The target is an ABM domain-containing protein.

Target sequence: MPTTPATPPEPPYHAVIFTSLRTDVEDGYAEAAERMLALAAEQPGFLGVDSARTPGGLGITVSYWRDEESIAAWRAHAAHAETRGLGRREWYREFQVHVARVERAYRFAREHGAARFGGRDPDVS

Starting minibinder sequence: SNLSIKLFASLAKLMWEGFRRVKEAKRRGLSKEEIQRIIDEYERKLEELLRENGADLEIVREIIADWRRVAMRVKNQ

Predicted structure:
């Protein structure tokens, strides 16, 4: 299956933005991160996730949720899973979480030279 | 220990019931004090469930604070 950006439904919805810097502790991290994403995908109200990290640098994960209630329920589940080994503090030098309400969204996807969803084709000349 | 599927379902049900109770109270025009009592009731229930399942104090505080913040902002629409 190709990797593409998440496609949440029409706004409004919510975004949870996890931004972090790693320590040099790598033991168990990749497996835990993958497991946490899988747990999130199983939660009521989950709408998608995007994640990227540069080597030795900034990591950003944005998950999309129907409402704040779904986020609160997910956070309780995630916090418990983290205490059971999926969120070891020695992995992170620092992190922050922002919760934002998405009021508007814009999408563009190239398909046979036609724009979709109200975007415009860039002028490539 | 493992938070079993049944136990997680119980936690989720309790959180969603609390939200529903607050939403209904706001729709009925109950006082701020009455709504606060509902929130306090569910905070206590959530705290008990979390502590009984091995969550440490700091994690319990964070989950409860987050739930309370959301419950206070629940809309009646």
């Amino acid at each position: 299956m190709p990797t593409t950006p998440a496609t949440p439904p029409e706004p409004p919805y919510h975004a949870v933005i996890f931004t972090s810097l790693r320590t040099d502790v790598e033991d168990g991290y990749a497996e835990a991160a993958e497991r946490m994403l899988a747990l999130a995908a199983e939660q009521p109200g989950f709408l998608g996730v995007d994640s990227a990290r540069t080597p030795g640098g900034l990591g950003i994960t944005v998950s999309y949720w129907r409402d704040e209630e779904s986020i609160a329920a997910w956070r309780a589940h995630a916090a418990h899973a983290e205490t059971r080994g999926l969120g070891r503090r020695e992995w992170y030098r620092e992190f922050q979480v922002h919760v934002a309400r998405v009021e508007r969204a814009y999408r563009f996807a190239r398909e046979h030279g036609a724009a979709r969803f109200g975007g415009r084709d860039p002028d490539v000349s | 220990s493992n938070l079993s599927i049944k136990l997680f379902a119980s936690l989720a049900k309790l959180m969603w019931e609390g939200f529903r109770r607050v939403k209904e109270a706001k729709r009925r025009g109950l006082s701020k004090e009455e709504i606060q009592r509902i929130i306090d009731e569910y905070e206590r229930k959530l705290e008990e469930l979390l502590r009984e399942n091995g969550a440490d104090l700091e994690i319990v505080r964070e989950i409860i604070a987050d739930w309370r913040r959301v419950a206070m902002r629940v809309k009646n629409q």

All structures and effects on binding described here come from a prediction model, and none was measured in a laboratory.

In which direction does the binder mutation I5→E push binding? Upward, by prediction. The starting design cannot be placed on the target with confidence, and the new glutamate in helix 1 makes no consistent contact, so the contacts do not explain the gain. This candidate becomes the baseline, the design on which further mutations are made.

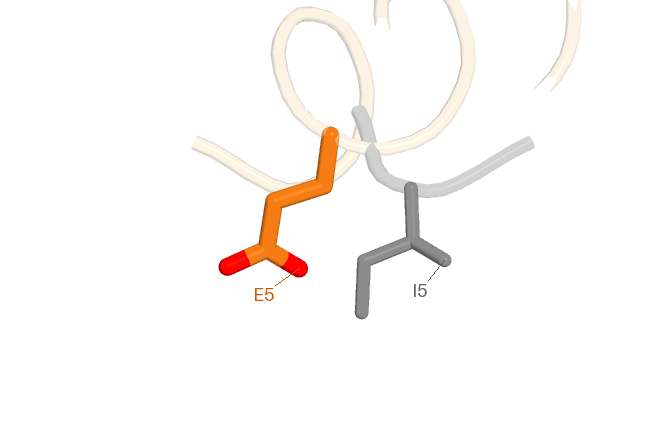
I5→E, with the old side chain in gray and the new in orange; target residues, blue in close-ups, are too distant to appear here. In every panel, a dashed line is a polar contact in that particular model; the description keeps to bonds found in a majority of the models.

What happens to binding in the L30→A candidate? It is predicted to stay about level. Position 30 lies in a binder loop, where neither leucine nor alanine holds on to the target, so trimming the side chain probably takes nothing from the interface. The baseline keeps L30.

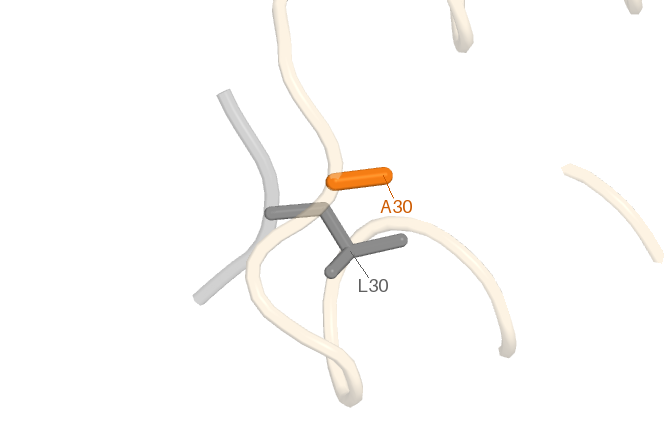
L30→A, with no target residue near enough to draw.

Does R73→M help, hurt, or make no difference? The model finds little difference. In binder helix 3, arginine forms a salt bridge with target E68, while methionine rests against it instead. Binder K23 also gains a salt bridge to target E69, and binder D66 meets target A72, which may offset the lost charge pair. R73 stays.

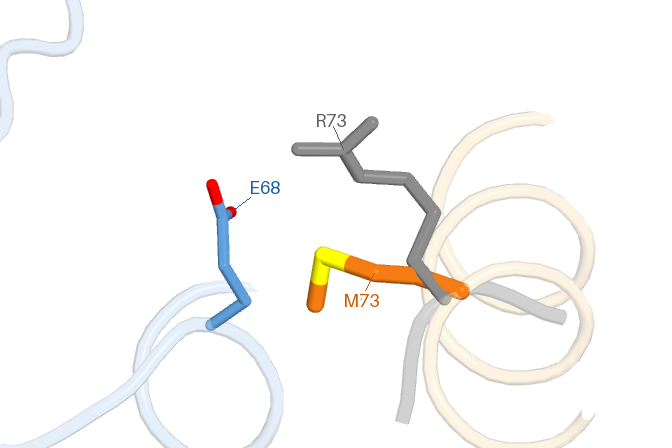
R73→M beside target E68.

Which way does V74→L move binding? Up, in the prediction. Both side chains reach from helix 3 to target E69. With leucine, binder K23 gains a salt bridge to E69 and binder R73 settles against target E68, though binder V70 loses target A72. The longer side chain may seat the binder better around the two glutamates. L74 joins the baseline.

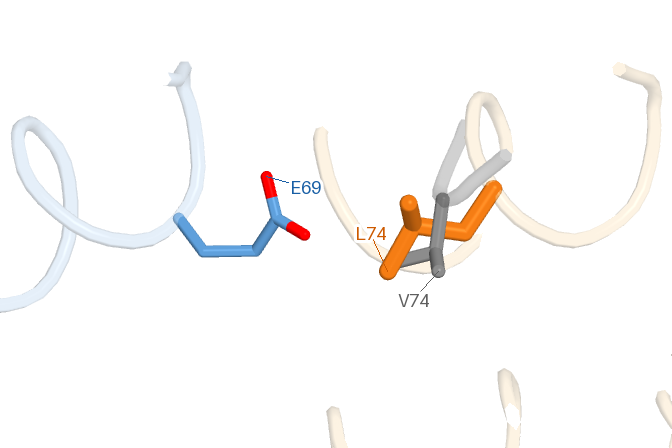
V74→L beside target E69.

What happens to binding with W16→L? It is expected to hold roughly steady. The tryptophan in helix 1 covers target P44, E69, S70 and A73, whereas leucine reaches only A73. Meanwhile, binder E5, F8 and A12 pick up target H80, A79 and H77, respectively, perhaps compensating for the missing ring. The baseline retains W16.

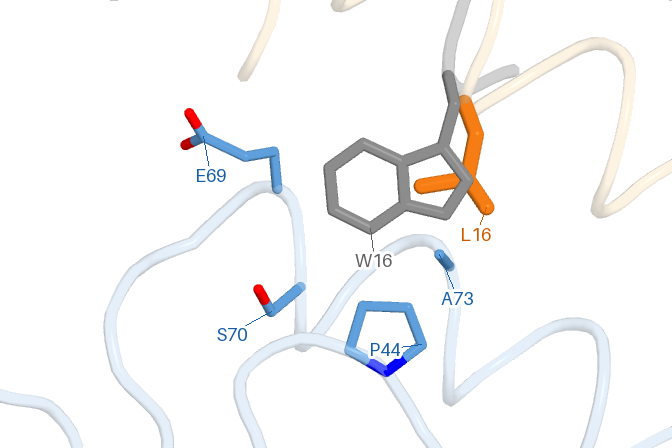
W16→L with target P44, E69, S70 and A73.

Is V70→M helpful, harmful, or neutral? Very harmful, by prediction. Valine in helix 3 lies against target E68 and E69, and with methionine the model finds no reliable placement for the binder. The space probably suits a compact side chain better than a long one. V70 stays.

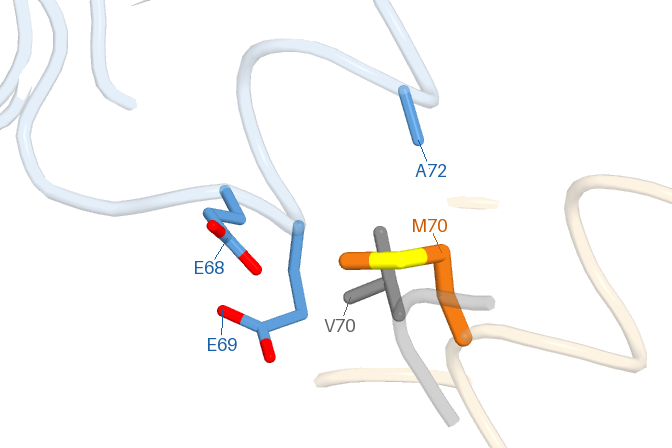
V70→M with target E68, E69 and A72.

In which direction does I63→K push binding? Sharply downward, in the model. Isoleucine in helix 3 makes a nonpolar contact with target A76, and with lysine the binder's position becomes uncertain. A positive charge is plausibly unwelcome against alanine and close to target R75. The baseline keeps I63.

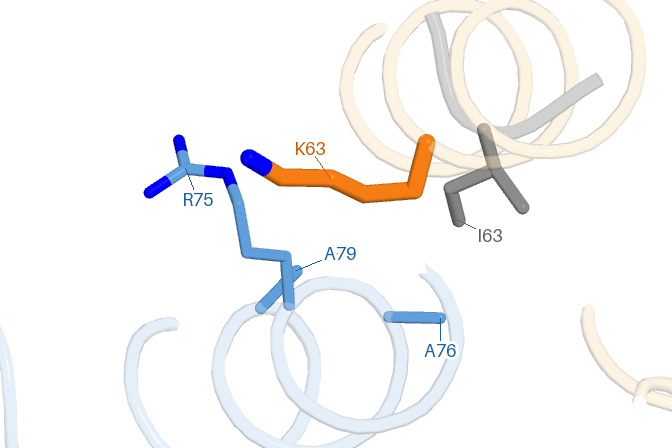
I63→K with target R75, A76 and A79.

What happens to binding in the L50→R candidate? It is predicted to rise. Neither residue at this helix 2 position engages the target consistently, yet binder E5 now meets target H80, binder F8 meets target A79, and binder A12 meets target H77. The effect appears indirect, perhaps through the seating of helix 1. R50 is carried forward.

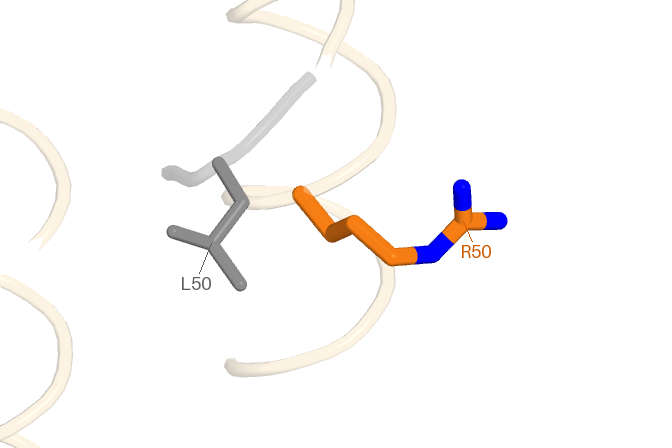
L50→R, with no target residue close enough to show.

On this new baseline, does W16→L help, hurt, or do neither? It hurts predicted binding badly. Leucine again keeps target A73 and gives up P44, E69 and S70. This time the contacts of binder E5, F8 and A12 already exist, so there may be nothing left to offset the loss. W16 stays.

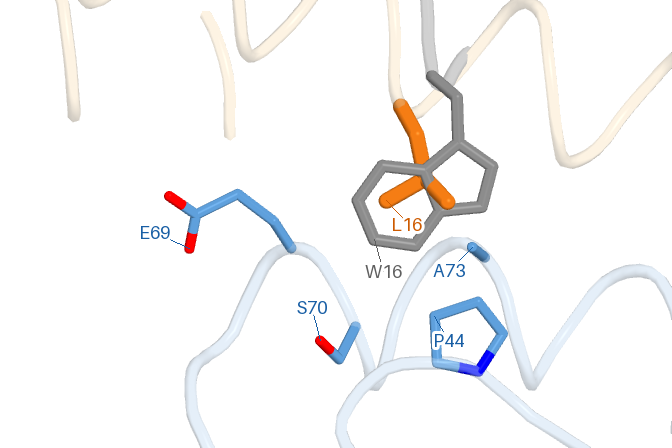
W16→L among target P44, E69, S70 and A73.

Which way does D66→P move binding? Down, by prediction. Aspartate only grazes target A72 and R75. Proline has no lasting contact, and binder I63 also loses target R75. Because proline lacks the backbone hydrogen that a helix uses for hydrogen bonding, it may distort helix 3. The baseline keeps D66.

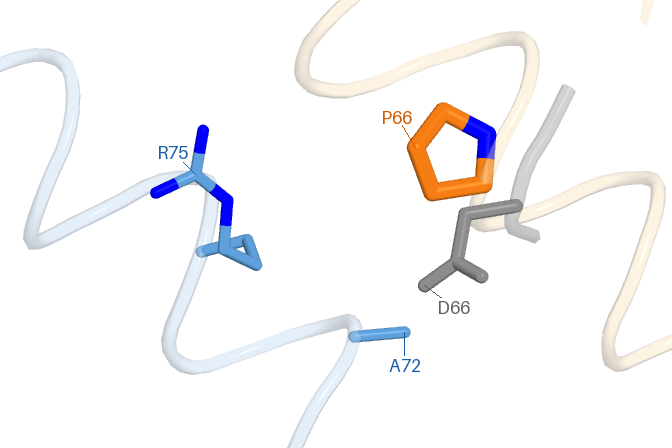
D66→P with target A72 and R75.

What happens to binding with L74→F? It is expected to fall steeply. Phenylalanine touches target E69 as leucine does, but binder F8, K23 and I63 lose their packing against target A79, E69 and R75, respectively. Such scattered losses suggest that the bulky ring shifts the whole binder. L74 remains.

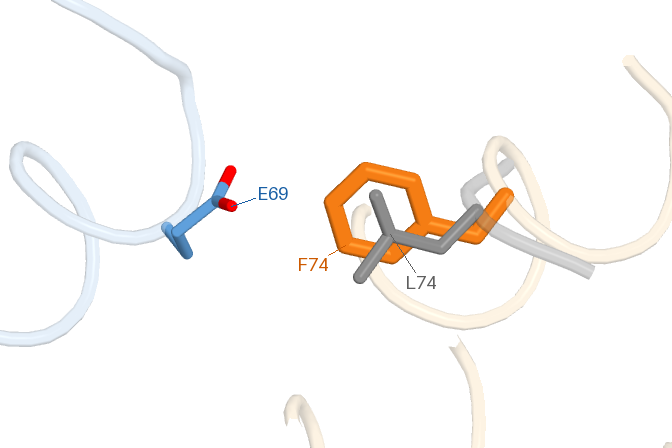
L74→F beside target E69.

Is M72→E helpful, harmful, or neutral? About neutral, in the model. Although position 72 belongs to helix 3, neither methionine nor glutamate keeps in touch with the target, which probably explains why the added charge is tolerated. The baseline is unchanged.

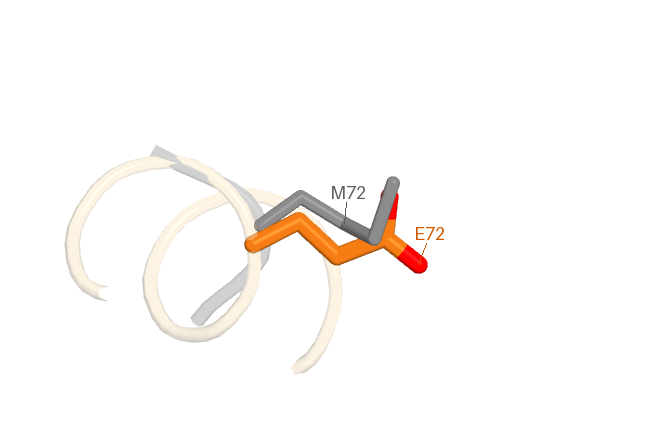
M72→E, with no target residue within drawing distance.

In which direction does I63→D push binding? Far downward, by prediction. Isoleucine lies against target R75 and A76. Aspartate keeps R75 and forms a salt bridge with it, as does binder D66, but gives up A76. Binder M15 moves from target A72 to A76, and binder A12 loses target H77. The new charge pairs apparently cannot replace the nonpolar fit, and I63 stays.

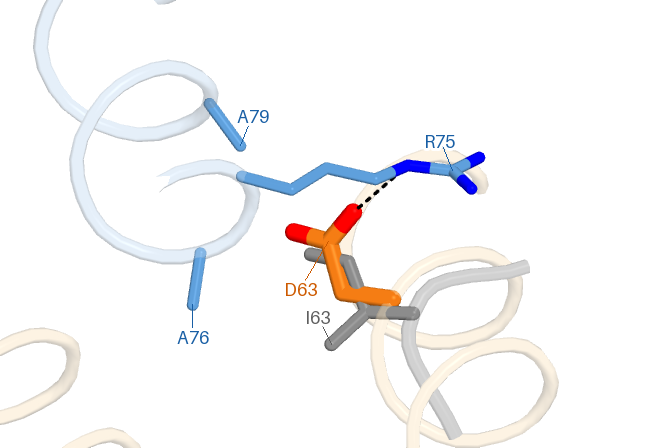
I63→D with target R75, A76 and A79.

What happens to binding in the R73→K candidate? It is predicted to go up. Lysine preserves the salt bridge from helix 3 to target E68 while dropping arginine's packing against that residue. The slimmer charged tip may fit more easily, though the contacts alone do not account for the gain. K73 enters the baseline.

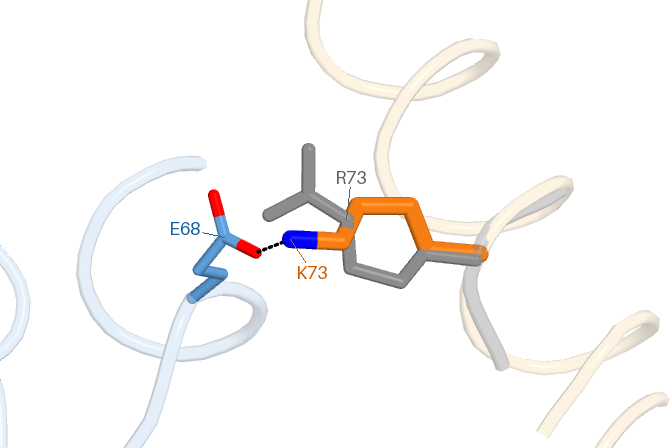
R73→K beside target E68.

Does I63→W help, hurt, or make no difference? It hurts greatly, in the prediction. Isoleucine fits against target R75 and A76, whereas the tryptophan candidate has no dependable bound arrangement. Hydrophobicity alone seems insufficient here, and the ring is probably too large. The baseline retains I63.

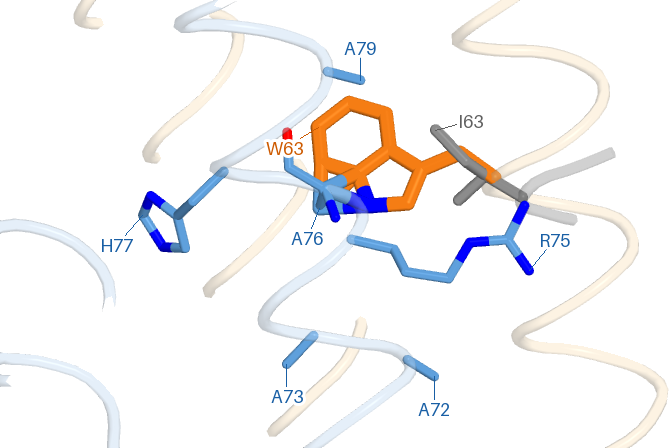
I63→W with target A72, A73, R75, A76, H77 and A79.

Which way does K23→L move binding? Down, according to the model. Lysine in helix 1 both lies along target E69 and forms a salt bridge with it, while leucine just brushes it. Losing the positive charge and the reach together likely explains the decline. K23 stays.

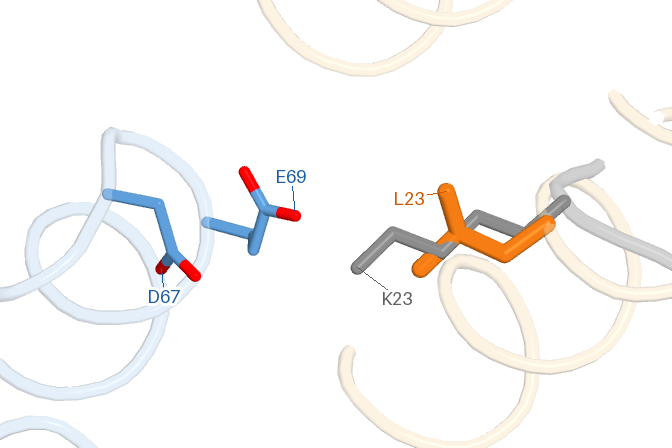
K23→L with target D67 and E69.

What happens to binding with W16→L now that the binder carries K73? It is expected to drop. Leucine once more holds target A73 but loses P44, E69 and S70, with no gain elsewhere. The penalty is milder than in the previous W16→L candidate, though it still points to the value of a broad ring. W16 is kept.

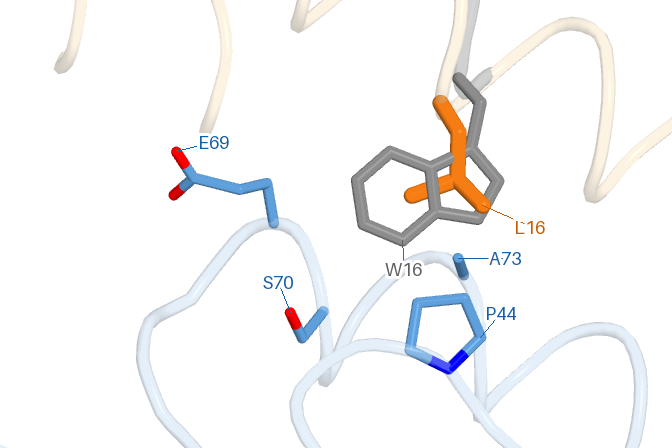
W16→L shown against target P44, E69, S70 and A73.

Is L74→V helpful, harmful, or neutral? Harmful, by prediction. Valine still meets target E69, but binder K23 loses both its packing and its salt bridge there. This mirrors V74→L and suggests that leucine helps position K23 for that pairing. The baseline keeps L74.

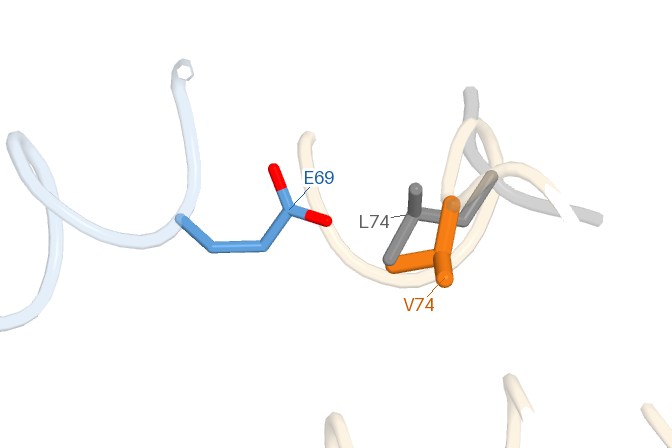
L74→V beside target E69.

The best design overall carries I5→E, L50→R, R73→K and V74→L. It is predicted to bind far better than the start, with a confidently modelled interface.

Final sequence: SNLSEKLFASLAKLMWEGFRRVKEAKRRGLSKEEIQRIIDEYERKLEELRRENGADLEIVREIIADWRRVAMKLKNQ

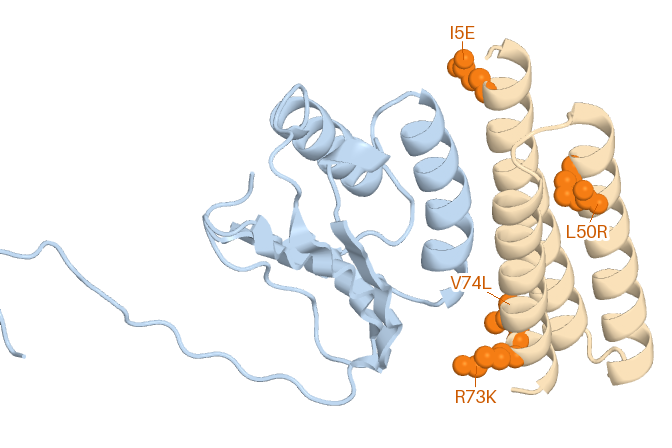
The whole final complex, with the target in pale blue, the binder in pale orange, and side chains that differ from the start as orange spheres.

The predictions favor a binder that meets this target with helices 1 and 3 and complements its charges. Positive side chains suit the acidic patch, where binder K23 pairs with target E69, and binder R69 and K73 with target E68. Negative ones suit the arginines: in the final model, binder E62 pairs with target R75, and binder E5 with target R84 while also resting on H80.

Among these charges, the predictions favor nonpolar side chains of well-matched size. The binder does best with a broad aromatic W16 over target P44, E69, S70 and A73, an isoleucine at 63 against target R75 and A76, a compact V70 on target E68 and E69, and a medium-sized L74 on E69. Binder F8, A12, M15 and F19 complete the surface, although, like E62 and R69, they are not varied here. Away from the interface, binder R50 appears to help indirectly.

In the binder, the predictions argue against a charge or a large ring at 63, methionine at 70, valine or phenylalanine at 74, proline at 66, and leucine in place of K23 or, once the rest of helix 1 is engaged, W16.